# Reading an antibody interface on lumazine synthase

The surface covered by this antibody Fv runs from a loop into a helix rich in charged side chains, and takes in part of a nearby strand and a second helix. It belongs to 6,7-dimethyl-8-ribityllumazine synthase from Candidatus Binataceae, an enzyme of riboflavin biosynthesis. The structures and binding outcomes described here are computational predictions, not experimental measurements.

Target sequence: MKIALVVSDYNFDITAAMQERARRHAEALAVEISHVAHVPGVYDMPLMIRHLLKRDDVDGVAIIGAVIKGETLHDELICQVTARVAAELSLQFDKPVGLGVIGPGMTLAQAKARIDNAKNAVDSVVRMIKALKQES

Starting antibody: VH: EVQLVESGGGLVQPGGSLRLSCAASGFTFSSYIMNWVRQAPGKGLEWVSWIFRYGGYTYYADSVKGRFTISRDNAKNSLSLQMNSLRDEDTAVYYCARRNPITAGLAMDVWGQGTTVTVSS VL: DIQMTQSPSSVSASVGDRVTITCRASQGIDIMLAWYQQKPGKAPKFLIYAADRLESGVPSRFSGSGSGTDFTLTISSLQPEDFATYYCLQYLGSPLTFGGGTKVEIK

A model of the two together, with the target as the first chain:
Amino acid sequence: MKIALVVSDYNFDITAAMQERARRHAEALAVEISHVAHVPGVYDMPLMIRHLLKRDDVDGVAIIGAVIKGETLHDELICQVTARVAAELSLQFDKPVGLGVIGPGMTLAQAKARIDNAKNAVDSVVRMIKALKQES
Amino acid sequence: EVQLVESGGGLVQPGGSLRLSCAASGFTFSSYIMNWVRQAPGKGLEWVSWIFRYGGYTYYADSVKGRFTISRDNAKNSLSLQMNSLRDEDTAVYYCARRNPITAGLAMDVWGQGTTVTVSS
Amino acid sequence: DIQMTQSPSSVSASVGDRVTITCRASQGIDIMLAWYQQKPGKAPKFLIYAADRLESGVPSRFSGSGSGTDFTLTISSLQPEDFATYYCLQYLGSPLTFGGGTKVEIK
């Protein structure tokens, strides 16, 4: 089982810590992270998710990002569009996409307190890969 | 071989200016966040500034903000630090360091040997 | 800004001793803590990242632990080449901040 990470450079101090928590959780599950791809922001994730889902050595993708309140007027739009397109790509390629984007509407302090939650995106992807294999 | 080589240090009077350079080789420079870190004589390490992969985002320590400008030229594999309105407390060895975005947990993994800046009347 | 308090400021030890160095952050930094070794006249050498991950080529006698605010570097059996100054670095948030350093000296 091999998964990939897509990590936003926007708020990279937060997303860097989230990435390390995700990596640590994948190790605890004995799951290989085959790719780590960085994108400028959360809105840029869909194209990279698609490129990674096409690969035979990627069974699922976990996305990692942080959108802090007041940084753009379009925080909510960015998060909603990204989540919708991630779900559509998951269905299109029949591979899970785990959502590890913090926000919208969080302060910096709230985002820092939620860094460990990035492991949940990896956990969701791994559980979905196993569940889909069980039903085939 | 991964290398970072700083240059441009020297003696300068208070209020003067100096431009430091860091030449990078042996890696894809444009993929890395680059940093300046300094160390005053007999003192500990102090982070100064970083610049993002494509130069669009920067951050500065409060002690240098408004006086120092970090920049990069990815075509020349070069990092620069323009230092203006220099003060006695800016006297230090200045290191450039890369921040690894893929391995090493985004820590500063490779450092140059440093260039010395002395601010003295 | 996140302040890093490193202790002790110095330690005298003999070859073979176990040495423990601590860093405390003024606010939570999760696991975003690195350790560096520096010898006089040299650039810092990267040892540990993410609190407990050894960089490639670092001897296994070095280990790191901790999460949140309290972190430890341990040298299990001190060797002659380990006499140096050690710094922690938090890199959760900008500005990045170093601890004050711990000088490990021969007894």

Antibody residues are marked HC for the heavy chain or LC for the light chain, and are numbered sequentially along each sequence. Every design is built on the best one so far, the baseline, and compared with it.

## Around target Asp9, Phe12 and Ala16

What happens if we swap LC Met32 to Gly and LC Ser94 to Asp? The methionine, in CDR-L1, rests against target Ala16, Ala17 and Glu20, while the serine, in CDR-L3, hydrogen-bonds to target Asp13 through both side chain and backbone.

By the model, this design is far less likely to bind, and it yields no reliable structure of the complex. Glycine probably leaves a gap over the two alanines, and aspartate may repel Asp13, but we cannot divide the blame between them.

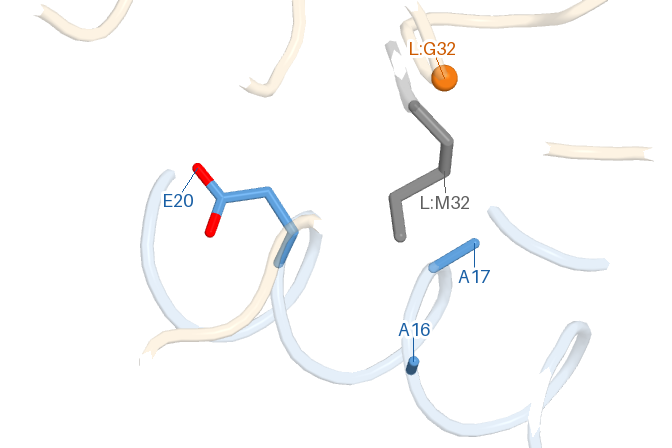
LC Met32 to Gly, with the old side chain in gray, the new residue in orange, and target Ala16, Ala17 and Glu20 in blue. These views use one predicted model apiece and draw its polar contacts as dashes; the description keeps to bonds found in a majority of the models.

Suppose we take LC Met32 to Leu instead, together with HC Arg53 to Gln: what would you expect? That CDR-H2 arginine forms a salt bridge with target Asp9.

Binding becomes less likely in the model, which cannot place the antibody with confidence. Glutamine has no charge to offer Asp9, and branched leucine may fit the helix less well than flexible methionine. Either could account for the loss.

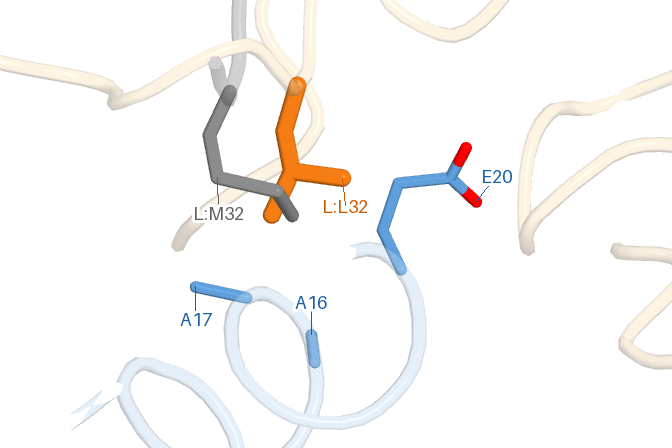
LC Met32 to Leu, beside target Ala16, Ala17 and Glu20.

In CDR-H3, HC Leu106 leans on target Ala16. What follows from changing HC Leu106 to Gly?

The model finds this design more likely to bind, and it becomes the baseline. Glycine itself makes no lasting contact, but HC Arg53 now packs against target Asp9, HC Tyr54 against target Pro40, and HC Pro101 against target Phe12. Meanwhile HC Phe52 lets go of Phe12, and LC Met32 of target Glu20. Removing the leucine may give the heavy-chain loops room or flexibility to settle differently.

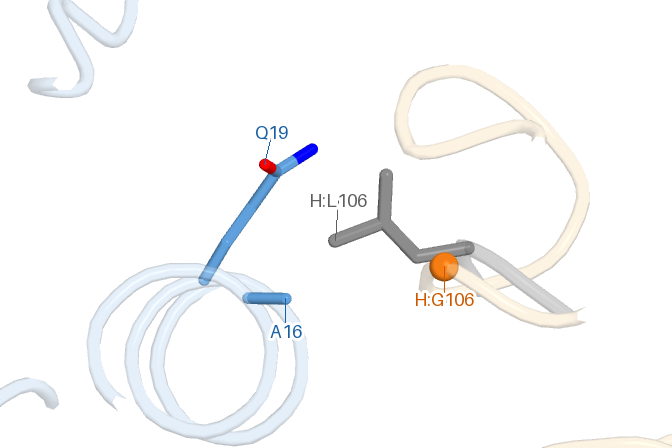
HC Leu106 to Gly, near target Ala16 and Gln19.

HC Phe52, in CDR-H2, still lies against target Asp9. How does the swap of HC Phe52 to Val fare?

It leaves the antibody less likely to bind, by the model. Valine keeps touching Asp9, and HC Tyr57 even gains a contact with target Tyr10, so the contacts do not explain the decline. Perhaps the broad ring fills this space better.

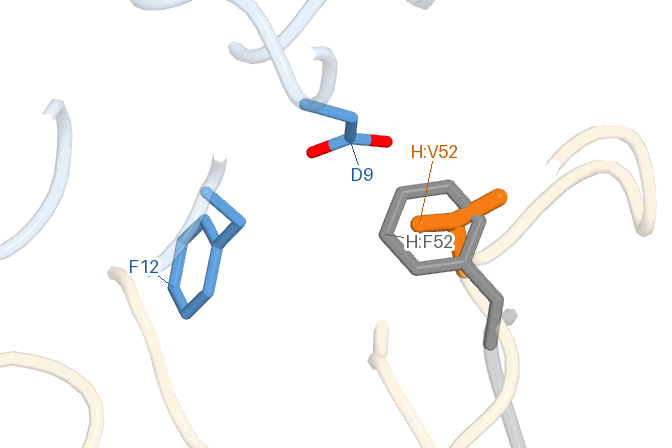
HC Phe52 to Val, with target Asp9 and Phe12.

What about HC Pro101 to Lys? In the baseline, this CDR-H3 proline touches target Phe12 and His38, and its backbone hydrogen-bonds to target Gln19.

The model makes binding far less likely and offers no dependable arrangement of the partners. A flexible chain ending in a positive charge is plausibly a poor match for those two aromatic rings.

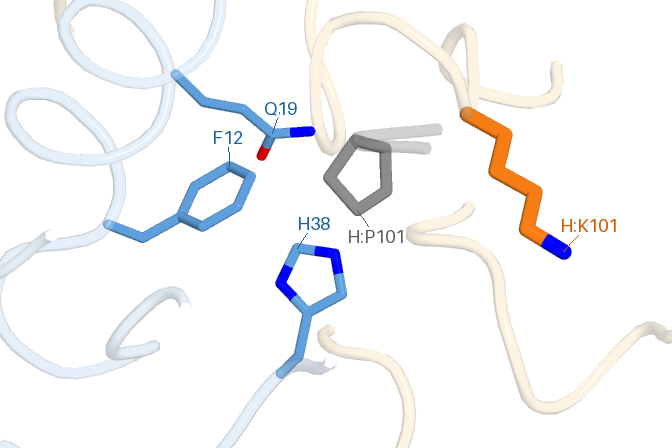
HC Pro101 to Lys, among target Phe12, Gln19 and His38.

## The helices facing the light chain

LC Ile31 lies across target Glu20, Arg21 and Arg24, while LC Ala50 touches Glu20 and makes a backbone hydrogen bond to Arg24. What if we change LC Ile31 to Gln and LC Ala50 to Gln?

This design is far less likely to bind, according to the model, and its position on the target is uncertain. Arginine and glutamate have hydrocarbon stems beneath their charged tips, and glutamine may cover these less well than isoleucine. It may also crowd the alanine's site; this design cannot separate the two effects.

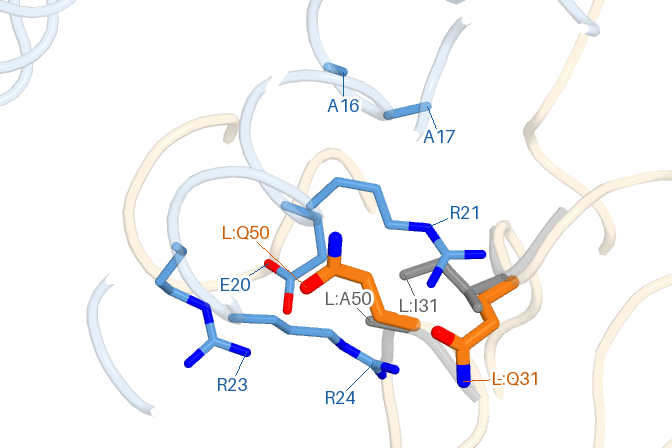
LC Ile31 to Gln and LC Ala50 to Gln, overlaid on the earlier design's pose, with target Ala16, Ala17, Glu20, Arg21, Arg23 and Arg24.

How would you judge LC Leu92 to Asp? This CDR-L3 leucine meets target Lys112 and Ile115 on the second helix.

The model judges the design far less likely to bind, with no trustworthy complex to inspect. Aspartate could in principle pair with the lysine, but losing a nonpolar partner for Ile115 and partly burying a charge probably cost more.

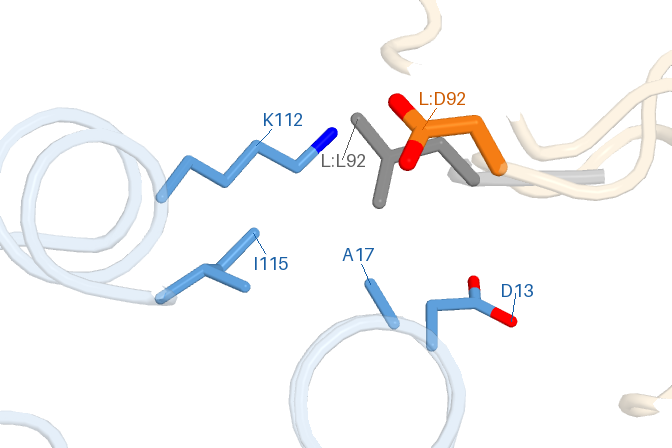
LC Leu92 to Asp, with target Asp13, Ala17, Lys112 and Ile115.

LC Arg53, in CDR-L2, has mixed surroundings: it forms a salt bridge with target Glu27 and packs against target Arg23, yet sits near the positive charges of both Arg23 and Arg24. What does LC Arg53 to Tyr do?

It makes binding far less likely by the model, which settles on no convincing placement. The salt bridge seems to be worth more than any relief from repulsion.

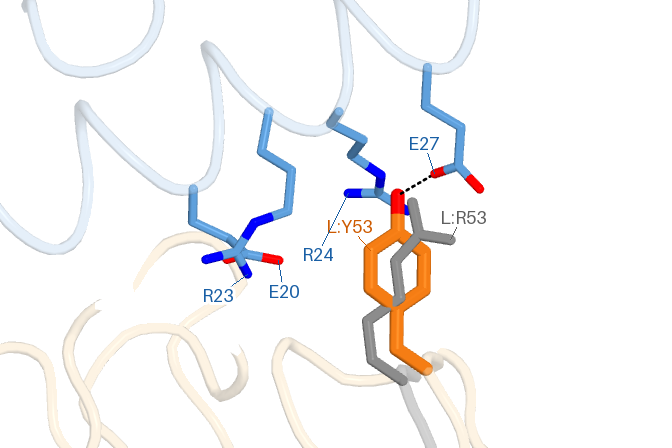
LC Arg53 to Tyr, facing target Glu20, Arg23, Arg24 and Glu27.

And if LC Arg53 to Gly is combined with HC Arg99 to Tyr? The CDR-H3 arginine rests on target Phe12 and pairs with the charge of target Asp13.

This design is also far less likely to bind in the model, and its geometry is unresolved. Neither replacement can form a salt bridge. That fits a need for arginine at LC position 53, although it leaves the separate value of HC Arg99 unknown.

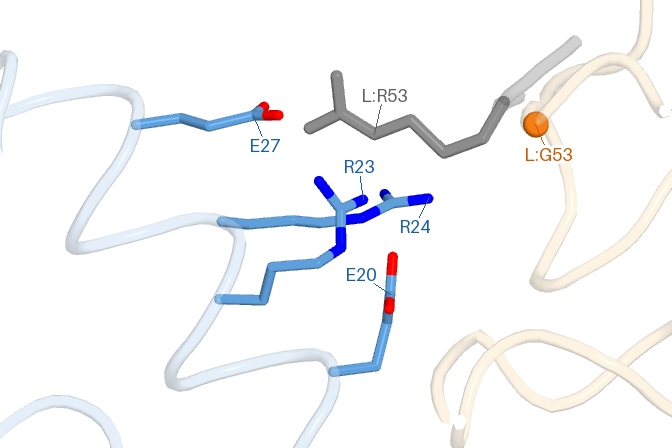
LC Arg53 to Gly, with target Glu20, Arg23, Arg24 and Glu27.

Return to the CDR-L1 isoleucine that covers target Glu20, Arg21 and Arg24. What comes of LC Ile31 to Tyr alone?

By the model the antibody is more likely to bind, so this swap joins HC Gly106 in the baseline. Tyrosine packs against Arg21 and Arg24 and no longer touches Glu20; elsewhere, HC Arg53 loses its packing on target Asp9. An aromatic face can lie along an arginine and attract its positive charge, which is a likely source of the gain.

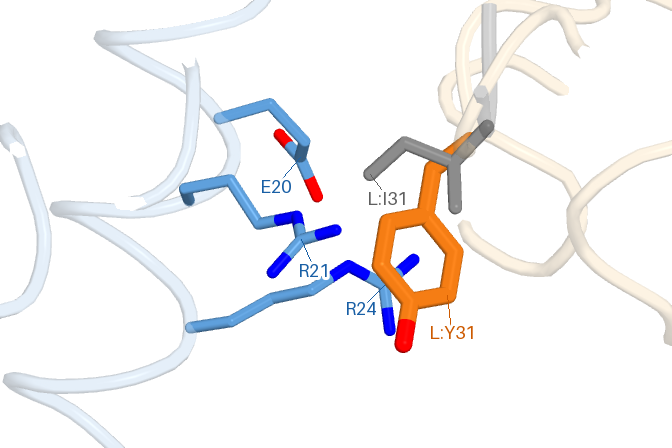
LC Ile31 to Tyr, beside target Glu20, Arg21 and Arg24.

LC Asp30 forms a salt bridge with target Arg21, whereas LC Gly93 only grazes target Asp13. Where do LC Asp30 to Gly and LC Gly93 to Arg take us?

They give a design that the model finds far less likely to bind and cannot position with confidence. The missing salt bridge is one suspect. Another is the new arginine, which brings bulk and positive charge near target Lys112.

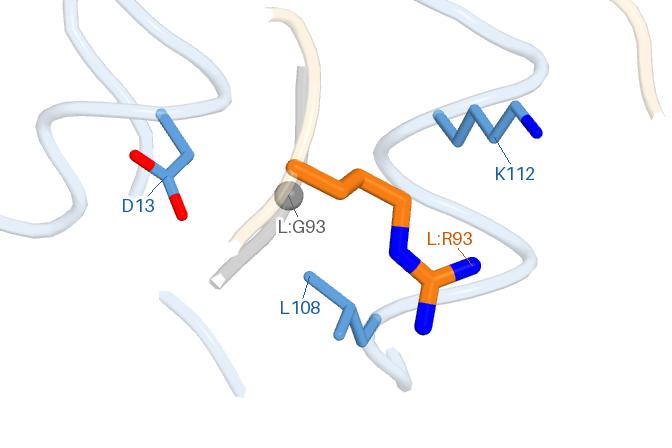
LC Gly93 to Arg, with target Asp13, Leu108 and Lys112.

What would LC Ala50 to Tyr do? Recall that this CDR-L2 alanine touches target Glu20 and holds target Arg24 through its backbone.

The result is less likely to bind, by the model. Tyrosine keeps both contacts, packs against target Ala16 and hydrogen-bonds to its backbone. HC Tyr57 also gains a hydrogen bond to target Tyr10, and LC Tyr31 reaches Glu20. However, HC Pro101 loses its hold on target Gln19 and His38, suggesting that the new ring wins local contacts at the expense of CDR-H3.

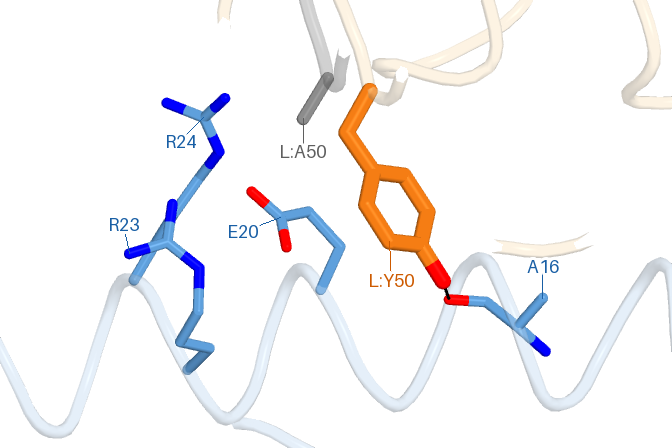
LC Ala50 to Tyr, against target Ala16, Glu20, Arg23 and Arg24.

## The CDR3 loops and their neighbors

HC Gly105 makes only a glancing contact with target Ala16, as LC Gly93 does with target Asp13. How does the interface respond to HC Gly105 to Tyr plus LC Gly93 to Tyr?

The model rates this design less likely to bind. HC Tyr105 packs along target Gln19, Glu20 and Arg23 and hydrogen-bonds to Arg23, while LC Tyr93 meets target Lys112 and LC Leu92 picks up target Ile115. Yet HC Pro101 again loses Gln19 and target His38, and LC Ser94 loses its backbone bond to Asp13. One or both rings may push the loops away from more valuable contacts.

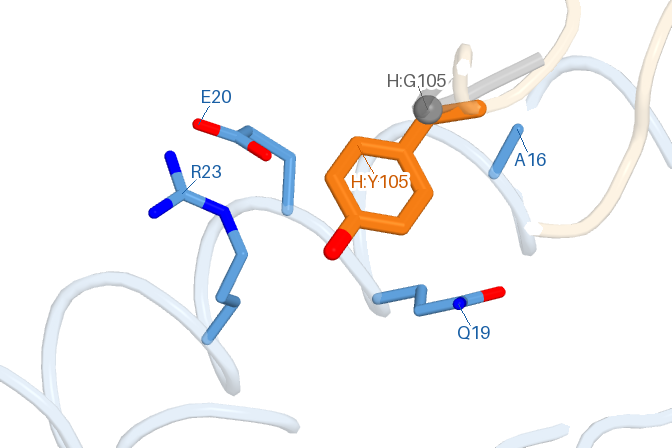
HC Gly105 to Tyr, with target Ala16, Gln19, Glu20 and Arg23.

What if the only swap is LC Gly93 to Ser, at that same spot beside target Asp13?

Binding is about as likely as before, by the model, and the baseline keeps its glycine. Serine adds a hydrogen bond to target Lys112, which may do little more than replace bonds that both groups made with water.

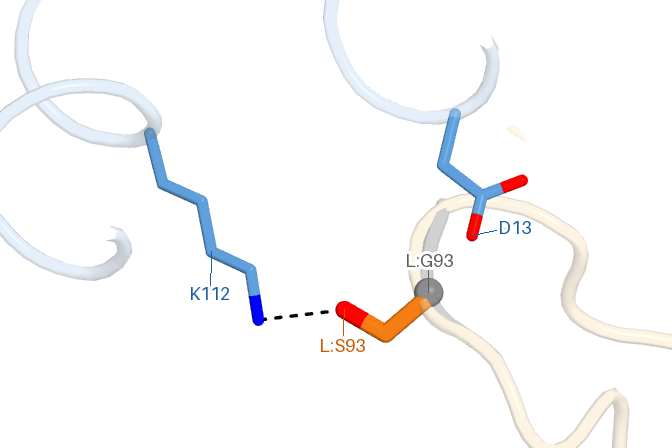
LC Gly93 to Ser, near target Asp13 and Lys112.

HC Tyr57, in CDR-H2, has no consistent partner on the target, while HC Pro101 touches target Phe12 and His38 and bonds to target Gln19. What do you predict for HC Tyr57 to Lys with HC Pro101 to Tyr?

This design is more likely to bind, according to the model, and both swaps enter the baseline. HC Lys57 hydrogen-bonds to the backbone of target Tyr10. HC Tyr101 packs against target Asp9, Phe12 and His38, hydrogen-bonds to Asp9, and makes its backbone bond to His38 in place of Gln19. HC Trp50 also comes onto Phe12. A ring with a polar tip plausibly suits this partly aromatic, partly polar patch, but neither swap was tested alone, so the credit belongs to the pair.

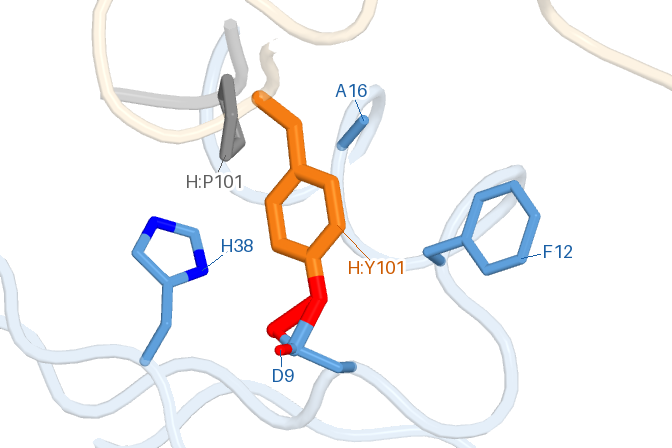
HC Pro101 to Tyr, with target Asp9, Phe12, Ala16 and His38.

## The whole interface

The best design overall carries HC Tyr57 to Lys, HC Pro101 to Tyr, HC Leu106 to Gly and LC Ile31 to Tyr. By the model it is far more likely to bind than the starting antibody, though its interface is predicted with only moderate confidence.

Final antibody: VH: EVQLVESGGGLVQPGGSLRLSCAASGFTFSSYIMNWVRQAPGKGLEWVSWIFRYGGKTYYADSVKGRFTISRDNAKNSLSLQMNSLRDEDTAVYYCARRNYITAGGAMDVWGQGTTVTVSS VL: DIQMTQSPSSVSASVGDRVTITCRASQGIDYMLAWYQQKPGKAPKFLIYAADRLESGVPSRFSGSGSGTDFTLTISSLQPEDFATYYCLQYLGSPLTFGGGTKVEIK

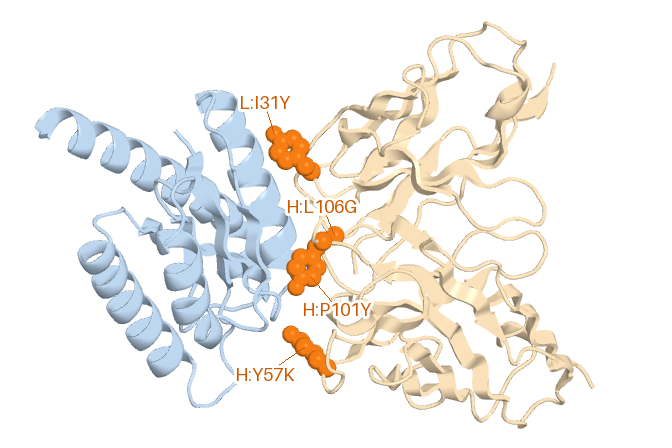
The final complex, with the target in pale blue, the antibody in pale orange, and side chains that differ from the start as orange spheres.

What does this target want from a binder? Around target Asp9, Phe12 and His38, the predictions favor aromatic side chains, supplied by HC Trp50, HC Phe52 and HC Tyr101, with glycine at HC position 106. Polar contacts border these rings: HC Arg53 pairs with Asp9, HC Lys57 reaches the backbone of target Tyr10, and HC Arg99 and LC Ser94 hold target Asp13.

Along the helices, the predictions favor tyrosine at LC position 31 against target Arg21 and Arg24, arginine at LC position 53 for salt bridges to target Glu20 and Glu27, and leucine over aspartate at LC position 92. The best design also keeps LC Asp30 and LC Asp52 opposite the target arginines, and nonpolar LC Met32 over target Ala16 and Ala17, although no design isolates their contributions.

The predictions argue against giving up salt bridges, shrinking HC Phe52 or placing lysine at HC position 101. They also disfavor bulk at LC position 50, and tyrosines at HC position 105 and LC position 93 together, where new contacts come with a loss of existing ones in CDR-H3.